# Side-chain preferences at the interface of a nanobody and a DUF3788 family protein

## The starting interface

The starting design is a nanobody of 113 residues, modelled against a DUF3788 family protein from Bacteroides fragilis. Everything said here about structure and binding comes from calculation, and none of it has been measured. Residues are numbered sequentially along each chain, without an antibody numbering scheme.

Target sequence: MEQQVLTNPQLPPTPALLQEVLGDNFVNFNAVMTMLGNYDIISEWNYYKDGKSWLCKALYKKKTILWLSVWNNCFKLSFFFTEKTKVGIESLEISPAIKERFNQQKAAGKLLPLIIDVRDCTLLSDIEQIVEYKMRCK

Starting nanobody sequence: DVQLVESGGGLVQPGGSLRLSCAASESIAGINSLAWYRQGPGEQRELVAVIVISVMKDYADSVKGRFTISRDNAKNMVYLLMSNLRPEDTAVYYCNRKGEGPWGQGTQVTVSS

Modelled complex:
């Protein structure tokens, strides 16, 4: 069963804790974080009461690029788009499965989440293209 | 097939507060979008508030600043805290993940002096 981890508000994520909870997936986590750093994207860990867990918010200047959540068997990257900005996703040379899940996902409001589950191998090329696209949106 | 059951409605005076609850039959932790809708007499159902992946919240202009959506993944609950209620907020309130059926019975909120 898929469950969020990092649920103790008194225990902020540290590199040691992240290595422990992510296990072998820690190398993929580090690859993503290194790529974000190459784009001058800054990471902030905050505790969110609605999910009762720590999430990482990735920011380029004042713009949120993505959110990262840690689960018992993966970590997830969540990007937000609108009906206006979702059209550019179709032109990216990324996995058709990512596009299909994004297009089939129903959301109640204006915000359309694109979510990538990273379990046992990185989708770094796909993630990077989506990051670059998000940085250009607006 | 997650079932969502609304509760917490009632009769309240203008300026009053209510907290609506939405109980899910299954885990909501993996559900990306959860929302409250409302339907007034003779009107179409309208989006009131949405929470996406437990971080992003958005509201209808008419309730912004007065209503707060929240979720508790551990309890499989979604909430709508309504404050400074107005007669125009009178409606049946529904919780839904897709904005499409199936809909629950809803919970009636009536704001009247």
């Amino acid at each position: 069963m898929e469950q969020q981890v990092l649920t103790n508000p008194q225990l902020p994520p540290t590199p040691a804790l992240l290595q422990e909870v992510l296990g072998d997936n820690f190398v993929n986590f580090n690859a993503v974080m290194t790529m974000l750093g190459n784009y001058d994207i800054i990471s902030e860990w905050n505790y969110y009461k609605d999910g009762k867990s720590w999430l990482c918010k990735a920011l380029y200047k004042k713009k949120t690029i993505l959110w990262l959540s840690v689960w018992n068997n993966c970590f997830k990257l969540s990007f937000f788009f609108t009906e206006k900005t979702k059209v550019g996703i179709e032109s990216l040379e990324i996995s058709p499965a990512i596009k299909e899940r994004f297009n089939q996902q129903k959301a109640a409001g204006k915000l359309l989440p694109l979510i990538i589950d990273v379990r046992d191998c990185t989708l770094l090329s796909d993630i990077e293209q989506i990051v670059e696209y998000k940085m250009r949106c607006k | 097939d997650v079932q969502l059951v609304e509760s917490g409605g009632g009769l309240v005076q203008p300026g009053g507060s209510l907290r609506l609850s939405c109980a899910a039959s299954e885990s909501i932790a993996g559900i990306n979008s959860l929302a409250w809708y409302r339907q007034g007499p003779g009107e179409q159902r309208e989006l009131v508030a949405v929470i996406v992946i437990s971080v992003m919240k958005d509201y209808a202009d008419s309730v912004k600043g007065r209503f707060t959506i929240s979720r508790d993944n551990a309890k499989n609950m979604v909430y709508l805290l309504m404050s400074n209620l107005r007669p125009e907020d009178t409606a049946v309130y529904y919780c839904n993940r897709k904005g499409e059926g199936p809909w629950g019975q809803g919970t009636q909120v009536t704001v009247s002096s």

The binder's CDR2 lies across the target's strands, where its Val52, Ile53, Val55 and Met56 cover a hydrophobic surface formed by target Tyr48, Trp67, Phe80, Leu111 and Pro113. Beside this patch, target Asp50 forms a salt bridge with binder Lys57, and target Lys52 forms another with framework Asp72. In CDR1, Ala29 rests against target Trp71, while Glu100 of CDR3 pairs with target Lys106.

## The CDR1 and CDR3 flanks

The first variant, Ala29Ile + Lys98Asn, is predicted to improve binding. The larger side chain at position 29 keeps the contact with target Trp71 and also reaches Gln4. In CDR3, Lys98 only grazes target Lys106 and Ala107, whereas Asn98 hydrogen bonds to the Ala107 backbone and lies against Ala108. Binder Asp58 also engages target Lys110 and Leu111, although the Glu100 salt bridge and some hydrophobic contacts are lost. Either substitution could account for the gain, and both are carried into the running best.

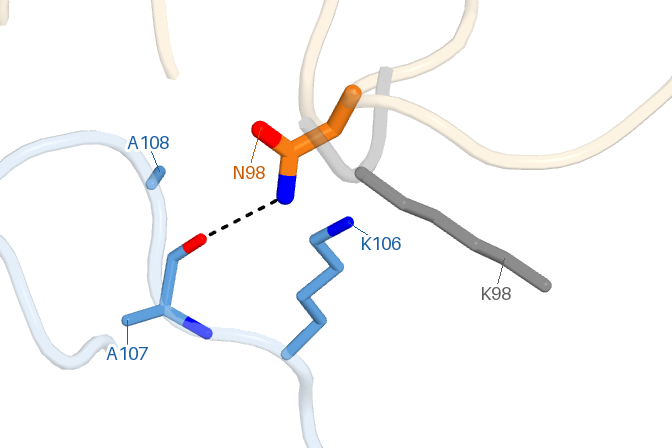
Lys98Asn beside target Lys106, Ala107 and Ala108, with the old side chain in gray, the new one in orange and the target's residues in blue. Each close-up shows one of several predicted models, with close polar atoms joined by dashes; only those that persist from model to model count as bonds in the text.

## CDR2 and the hydrophobic patch

Ser33Tyr + Val52Arg is expected to hurt binding severely. Before the change, Ser33 lightly brushes target Ala108, and Val52 sits against Phe80 and Pro113. The variant cannot be placed reliably, so its new contacts are unknown. Arginine would bring a long, charged chain into a nonpolar site, and tyrosine may need more room than position 33 offers.

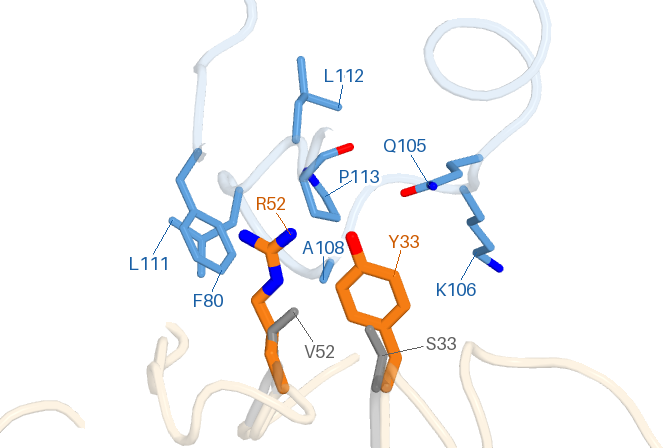
Ser33Tyr + Val52Arg laid onto the earlier design's pose, near target Phe80, Ala108, Leu111 and Pro113.

With Val50Trp + Asp58Pro, binding is predicted to be greatly impaired, and no dependable arrangement of the complex emerges. In the running best, Val50 meets target Ala108, while Asp58 hydrogen bonds to the Lys110 backbone and touches Leu111. Tryptophan could crowd this target loop, and proline both removes a polar side chain and constrains the binder's backbone.

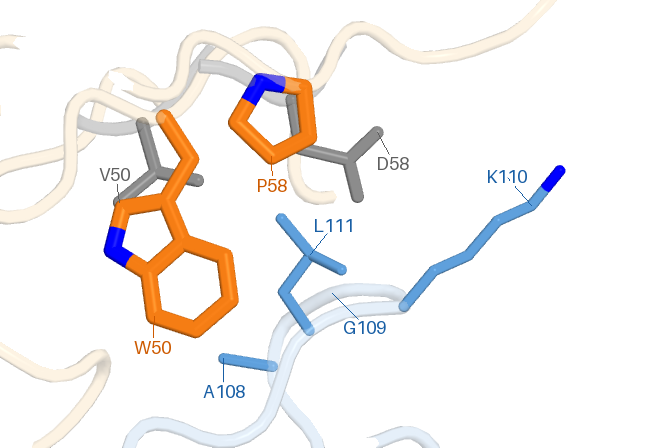
Val50Trp + Asp58Pro beside target Ala108, Gly109, Lys110 and Leu111.

Ser54Val + Asp58Phe is likewise expected to hurt a great deal. Ser54 lies against target Asp50, where valine would set a branched, nonpolar group beside a carboxylate. Phenylalanine at position 58 might suit target Leu111, but its ring cannot replace a conventional hydrogen bond. With the binding geometry uncertain, both explanations are tentative.

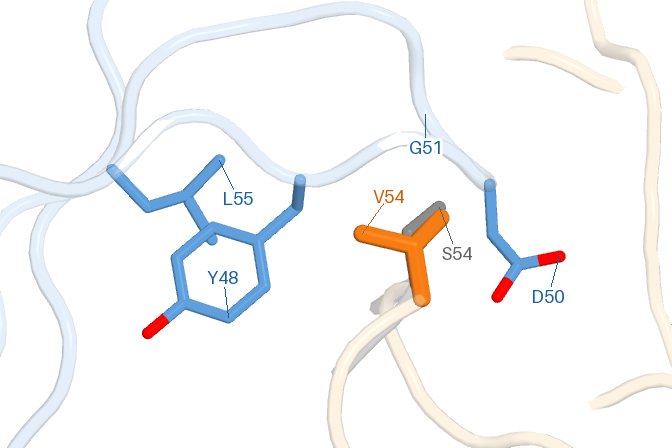
Ser54Val near target Tyr48, Asp50, Gly51 and Leu55.

A large impairment is predicted for Val52Trp + Met56Gly, which again has no trustworthy docked structure. Both original residues touch target Phe80, and Met56 also spans Trp67 and Leu111. Glycine gives up that coverage, and a bulky ring at position 52 apparently cannot compensate and may itself obstruct the fit.

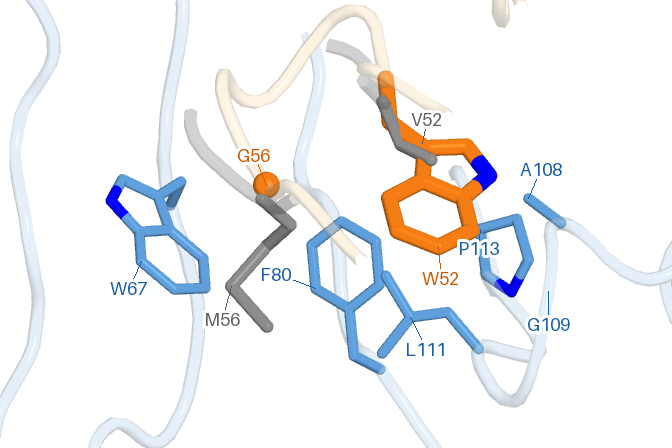
Val52Trp + Met56Gly laid onto the earlier design's pose, among target Trp67, Phe80, Leu111 and Pro113.

Val52Phe + Asp58Ser + Gly99Ser is expected to hurt binding badly. It enlarges the side chain facing target Phe80 and Pro113, shortens the one bonded to Lys110, and adds a side chain where Gly99 skims Lys106. The complex is too uncertain to reveal replacement contacts. Every larger residue tried at position 52 accompanies a steep decline, which suggests limited space, though none is tested alone.

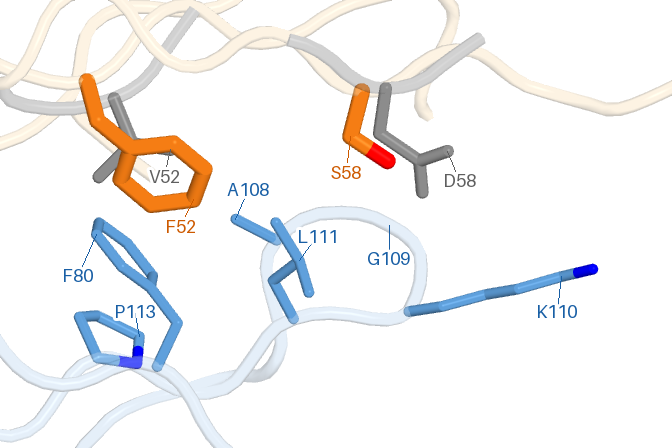
Val52Phe + Asp58Ser near target Phe80, Lys110, Leu111 and Pro113.

## The target's N-terminal segment and Asp50 turn

Ile29Tyr + Ser54Gly is predicted to improve binding. Where Ile29 contacts target Gln4 and Trp71, Tyr29 lies against Thr7 and Lys52 and hydrogen bonds to the Lys52 backbone. Tyrosine suits such a rim because it combines a broad ring with a polar tip. Gly54 retains only slight contact with target Asp50 and Gly51, and framework Asn73 gains contact with Lys52. The pair is adopted as the running best, although this comparison cannot divide the credit.

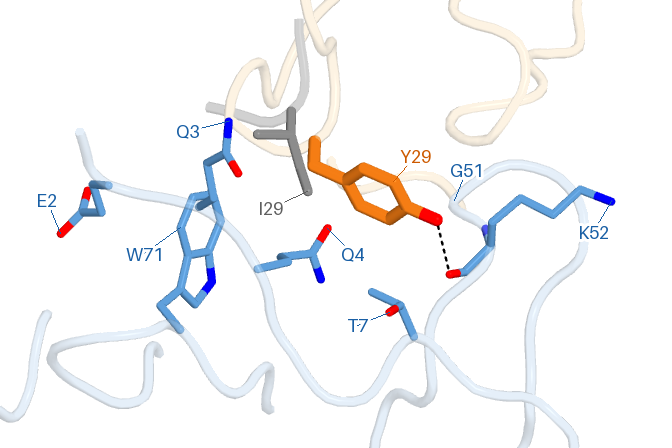
Ile29Tyr among target Gln4, Thr7, Lys52 and Trp71.

For Tyr29Asn + Ile53Asp, the prediction is a major impairment. Asn29 hydrogen bonds to the backbone of target Gln4 but gives up the tyrosine's contacts with Thr7 and Lys52. Asp53 trades the isoleucine's contacts with target Trp67 and Phe80 for a hydrogen bond to Ser78. The new bonds probably do not repay the lost surface and the cost of stripping water from a carboxylate beside aromatic rings.

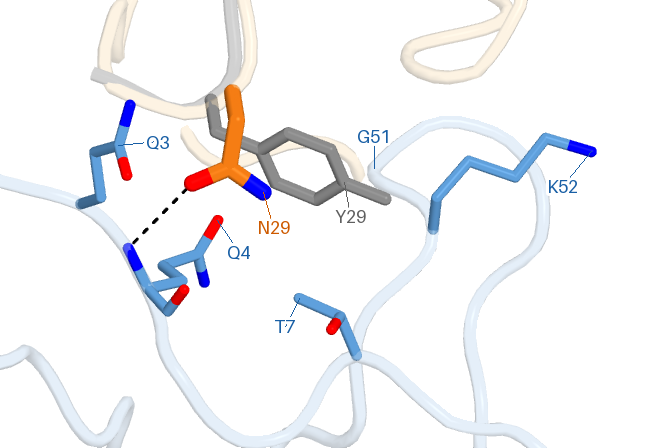
Tyr29Asn near target Gln4, Thr7 and Lys52.

Ile53Gly + Gly54Ser is expected to hurt binding, though less drastically. The restored Ser54 touches target Asp50 and hydrogen bonds to the Gly51 backbone, but Gly53 makes no lasting contact. Uncovering target Trp67 and Phe80 at this position is the likelier cost.

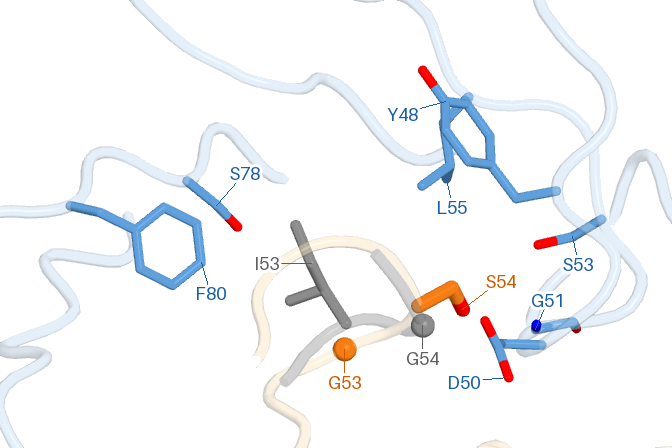
Ile53Gly + Gly54Ser near target Asp50, Gly51, Ser78 and Phe80.

Tyr29Glu + Gly54Ser is predicted to leave binding essentially unchanged, so the running best stands. Glu29 exchanges the contacts with target Thr7 and Lys52 for ones with Gln3, Gln4 and Trp71, including a hydrogen bond to the Gln4 backbone. Ser54 again meets Asp50, and binder Asn73 leaves Lys52. Position 29 thus seems to have more than one workable arrangement. Serine is also tolerated at position 54 here, which points toward Ile53Gly as the liability in the preceding variant.

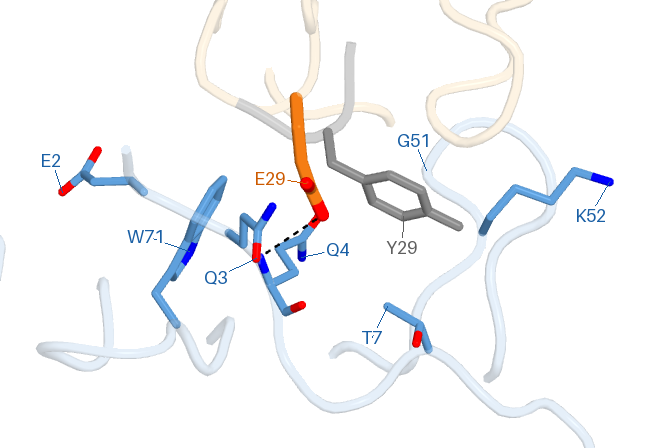
Tyr29Glu among target Gln3, Gln4, Thr7, Lys52 and Trp71.

## The central strands and their bordering loops

Val55Tyr + Gly99Lys is expected to hurt severely, and it leaves the binder's placement unresolved. Binder Val55 nestles among target Tyr48, Leu55 and Trp67, a site that may be too tight for tyrosine. Lysine at position 99 would also put a positive charge near target Lys106, which the glycine only skims.

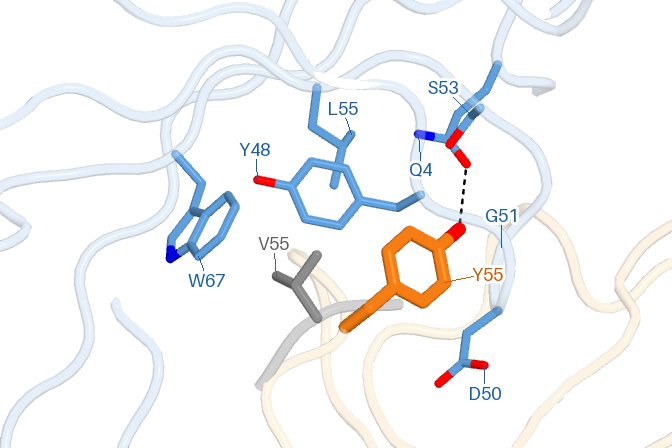
Val55Tyr near target Tyr48, Leu55 and Trp67.

Although chemically modest, Ile51Ala + Val55Ile is predicted to impair binding greatly. Ile55 keeps the valine's partners, target Tyr48, Leu55 and Trp67, whereas Ala51 loses the isoleucine's contact with Asp50. Framework Arg71 and Asn73 lose contacts with the same turn, even as new backbone hydrogen bonds appear to target Gln4 and Gly51. Ile51 may help support CDR2, or Ile55 may overfill its site, but the contacts do not readily explain so large an effect.

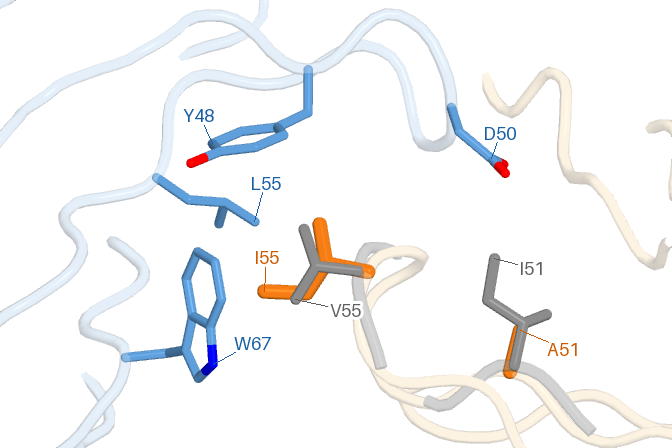
Ile51Ala + Val55Ile beside target Tyr48, Asp50, Leu55 and Trp67.

A steep loss of binding is expected from Gly30Asp + Ile53Thr + Asp58Glu, for which no reliable complex is obtained. Gly30 lies close to target Glu2, Gln3 and Trp71, so aspartate could meet charge repulsion. Threonine offers target Trp67 and Phe80 less nonpolar surface than isoleucine does. Asp58 by now forms a salt bridge with Lys110 as well as its backbone hydrogen bond, and glutamate, despite the same charge, may be too long to preserve both.

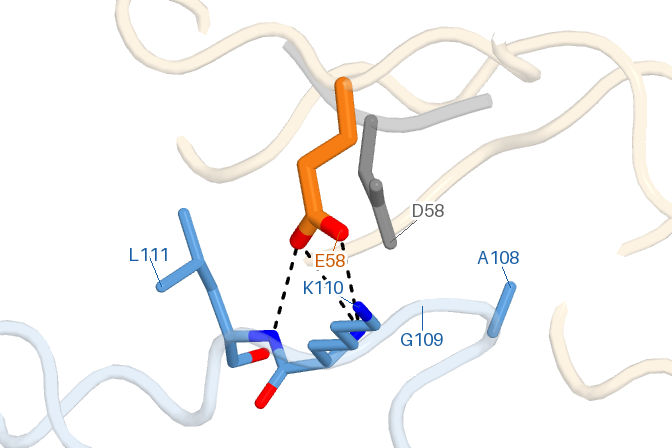
Asp58Glu beside target Gly109, Lys110 and Leu111.

Gly30Phe + Asn98Ser + Glu100Phe is predicted to impair binding heavily. Phe30 reaches target Met1 and Phe100 leans on Lys106, both at positions that previously had only glancing contact, and the Gly99 backbone gains a hydrogen bond to Lys106. However, Ser98 loses the asparagine's bond to Ala107 and its contact with Ala108, and the salt bridge from binder Asp58 to target Lys110 disappears. Extra aromatic contact at the periphery seems a poor exchange for these polar interactions.

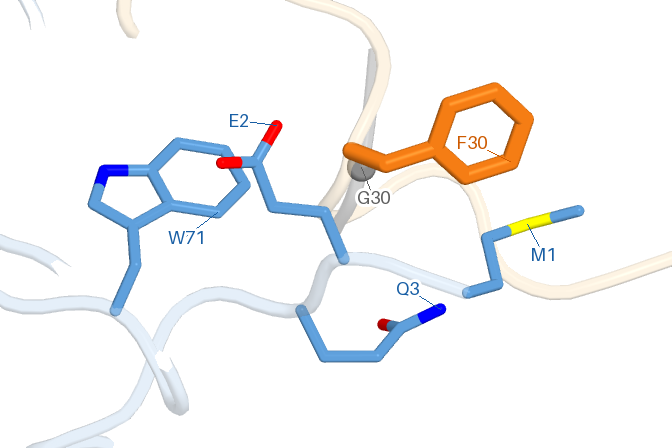
Gly30Phe near target Met1, Glu2, Gln3 and Trp71.

Ser33Thr + Ile53Leu + Met56Lys is predicted to improve binding. Thr33 just reaches target Ala108, where serine has no consistent contact. Leu53 leaves Trp67 and Phe80 for light contacts with target Gln4, Gly51, Leu55, Ser69, Trp71 and Ser78. Lys56 keeps the methionine's partners, Trp67, Phe80 and Leu111, plausibly through its hydrocarbon stem, while its amine could interact favorably with an aromatic ring. Binder Tyr29 gains a backbone hydrogen bond with target Gln4, and Asn73 loses contact with Lys52.

All three substitutions enter the running best, with none individually credited. Read alongside the aspartate, glycine and threonine variants, the result suggests that position 53 needs a sizeable nonpolar side chain more than any particular aromatic partner.

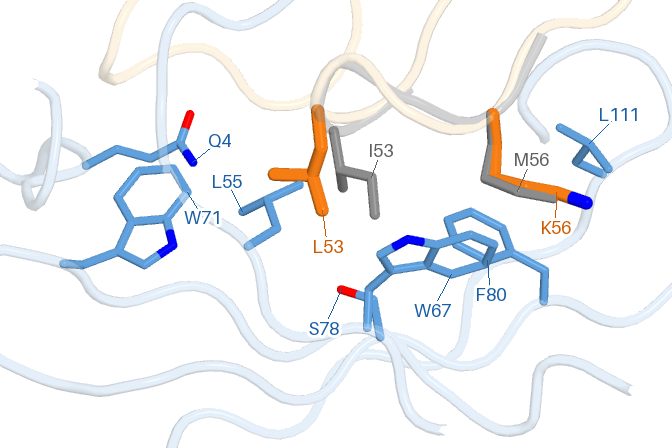
Ile53Leu + Met56Lys among target Leu55, Trp67, Trp71, Phe80 and Leu111.

Tyr59Gln + Asn98Gln is expected to hurt binding considerably. Gln98 preserves the hydrogen bond to the backbone of target Ala107, but Gln59 loses the bond that the Tyr59 main chain makes to Lys110. The tyrosine ring may hold its backbone in position, although a cost from the longer side chain at position 98 cannot be excluded.

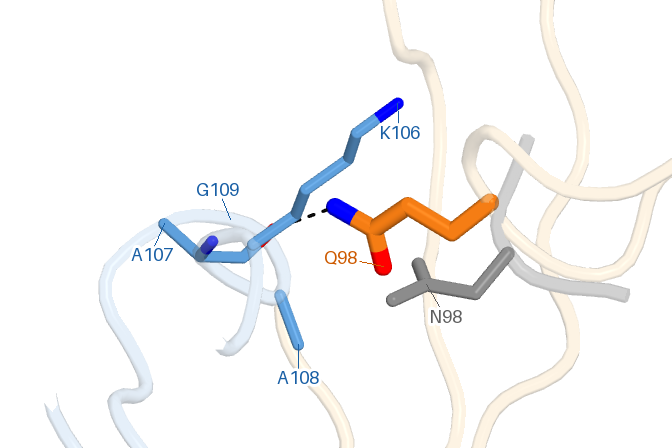
Asn98Gln beside target Lys106, Ala107, Ala108 and Gly109.

## The assembled interface

The best design overall differs from the start by Ala29Tyr + Ser33Thr + Ile53Leu + Ser54Gly + Met56Lys + Lys98Asn. It is predicted to bind far better than the starting design, and its interface is modelled with confidence.

Final nanobody sequence: DVQLVESGGGLVQPGGSLRLSCAASESIYGINTLAWYRQGPGEQRELVAVIVLGVKKDYADSVKGRFTISRDNAKNMVYLLMSNLRPEDTAVYYCNRNGEGPWGQGTQVTVSS

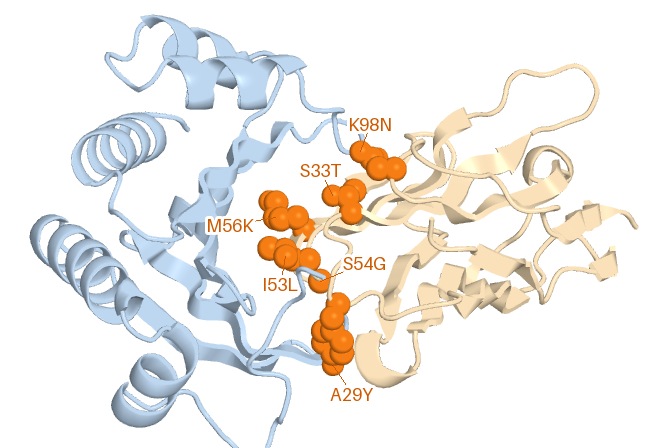
The whole final complex, with the target in pale blue, the binder in pale orange and the side chains that differ from the start as orange spheres.

## What the target asks of a binder

Over the target's hydrophobic strands, the predictions favor moderately sized aliphatic side chains. Binder Val52 meets Phe80, Val55 fits among Tyr48, Leu55 and Trp67, and position 53 does best with leucine or isoleucine. A long chain at position 56, lysine or methionine, covers target Trp67, Phe80 and Leu111.

Around this core, they favor well-placed polar groups. Binder Asp58, Asp61 and the Tyr59 backbone hold target Lys110, and Asn98 bonds to the Ala107 backbone. Binder Ile51, Lys57 and Arg71 engage target Asp50, while Asp72 pairs with Lys52. At the rim, position 29 accommodates tyrosine or glutamate, and position 54 glycine or serine.

The predictions argue against bulky residues at binder positions 50, 52 and 55, small or polar ones at 53, shortening at 51 or 56, and replacing Gly30, Asp58, Tyr59, Asn98 or Gly99. Because substitutions are always tested in combination, these cautions are firmest where the pattern recurs, at positions 52, 53 and 58.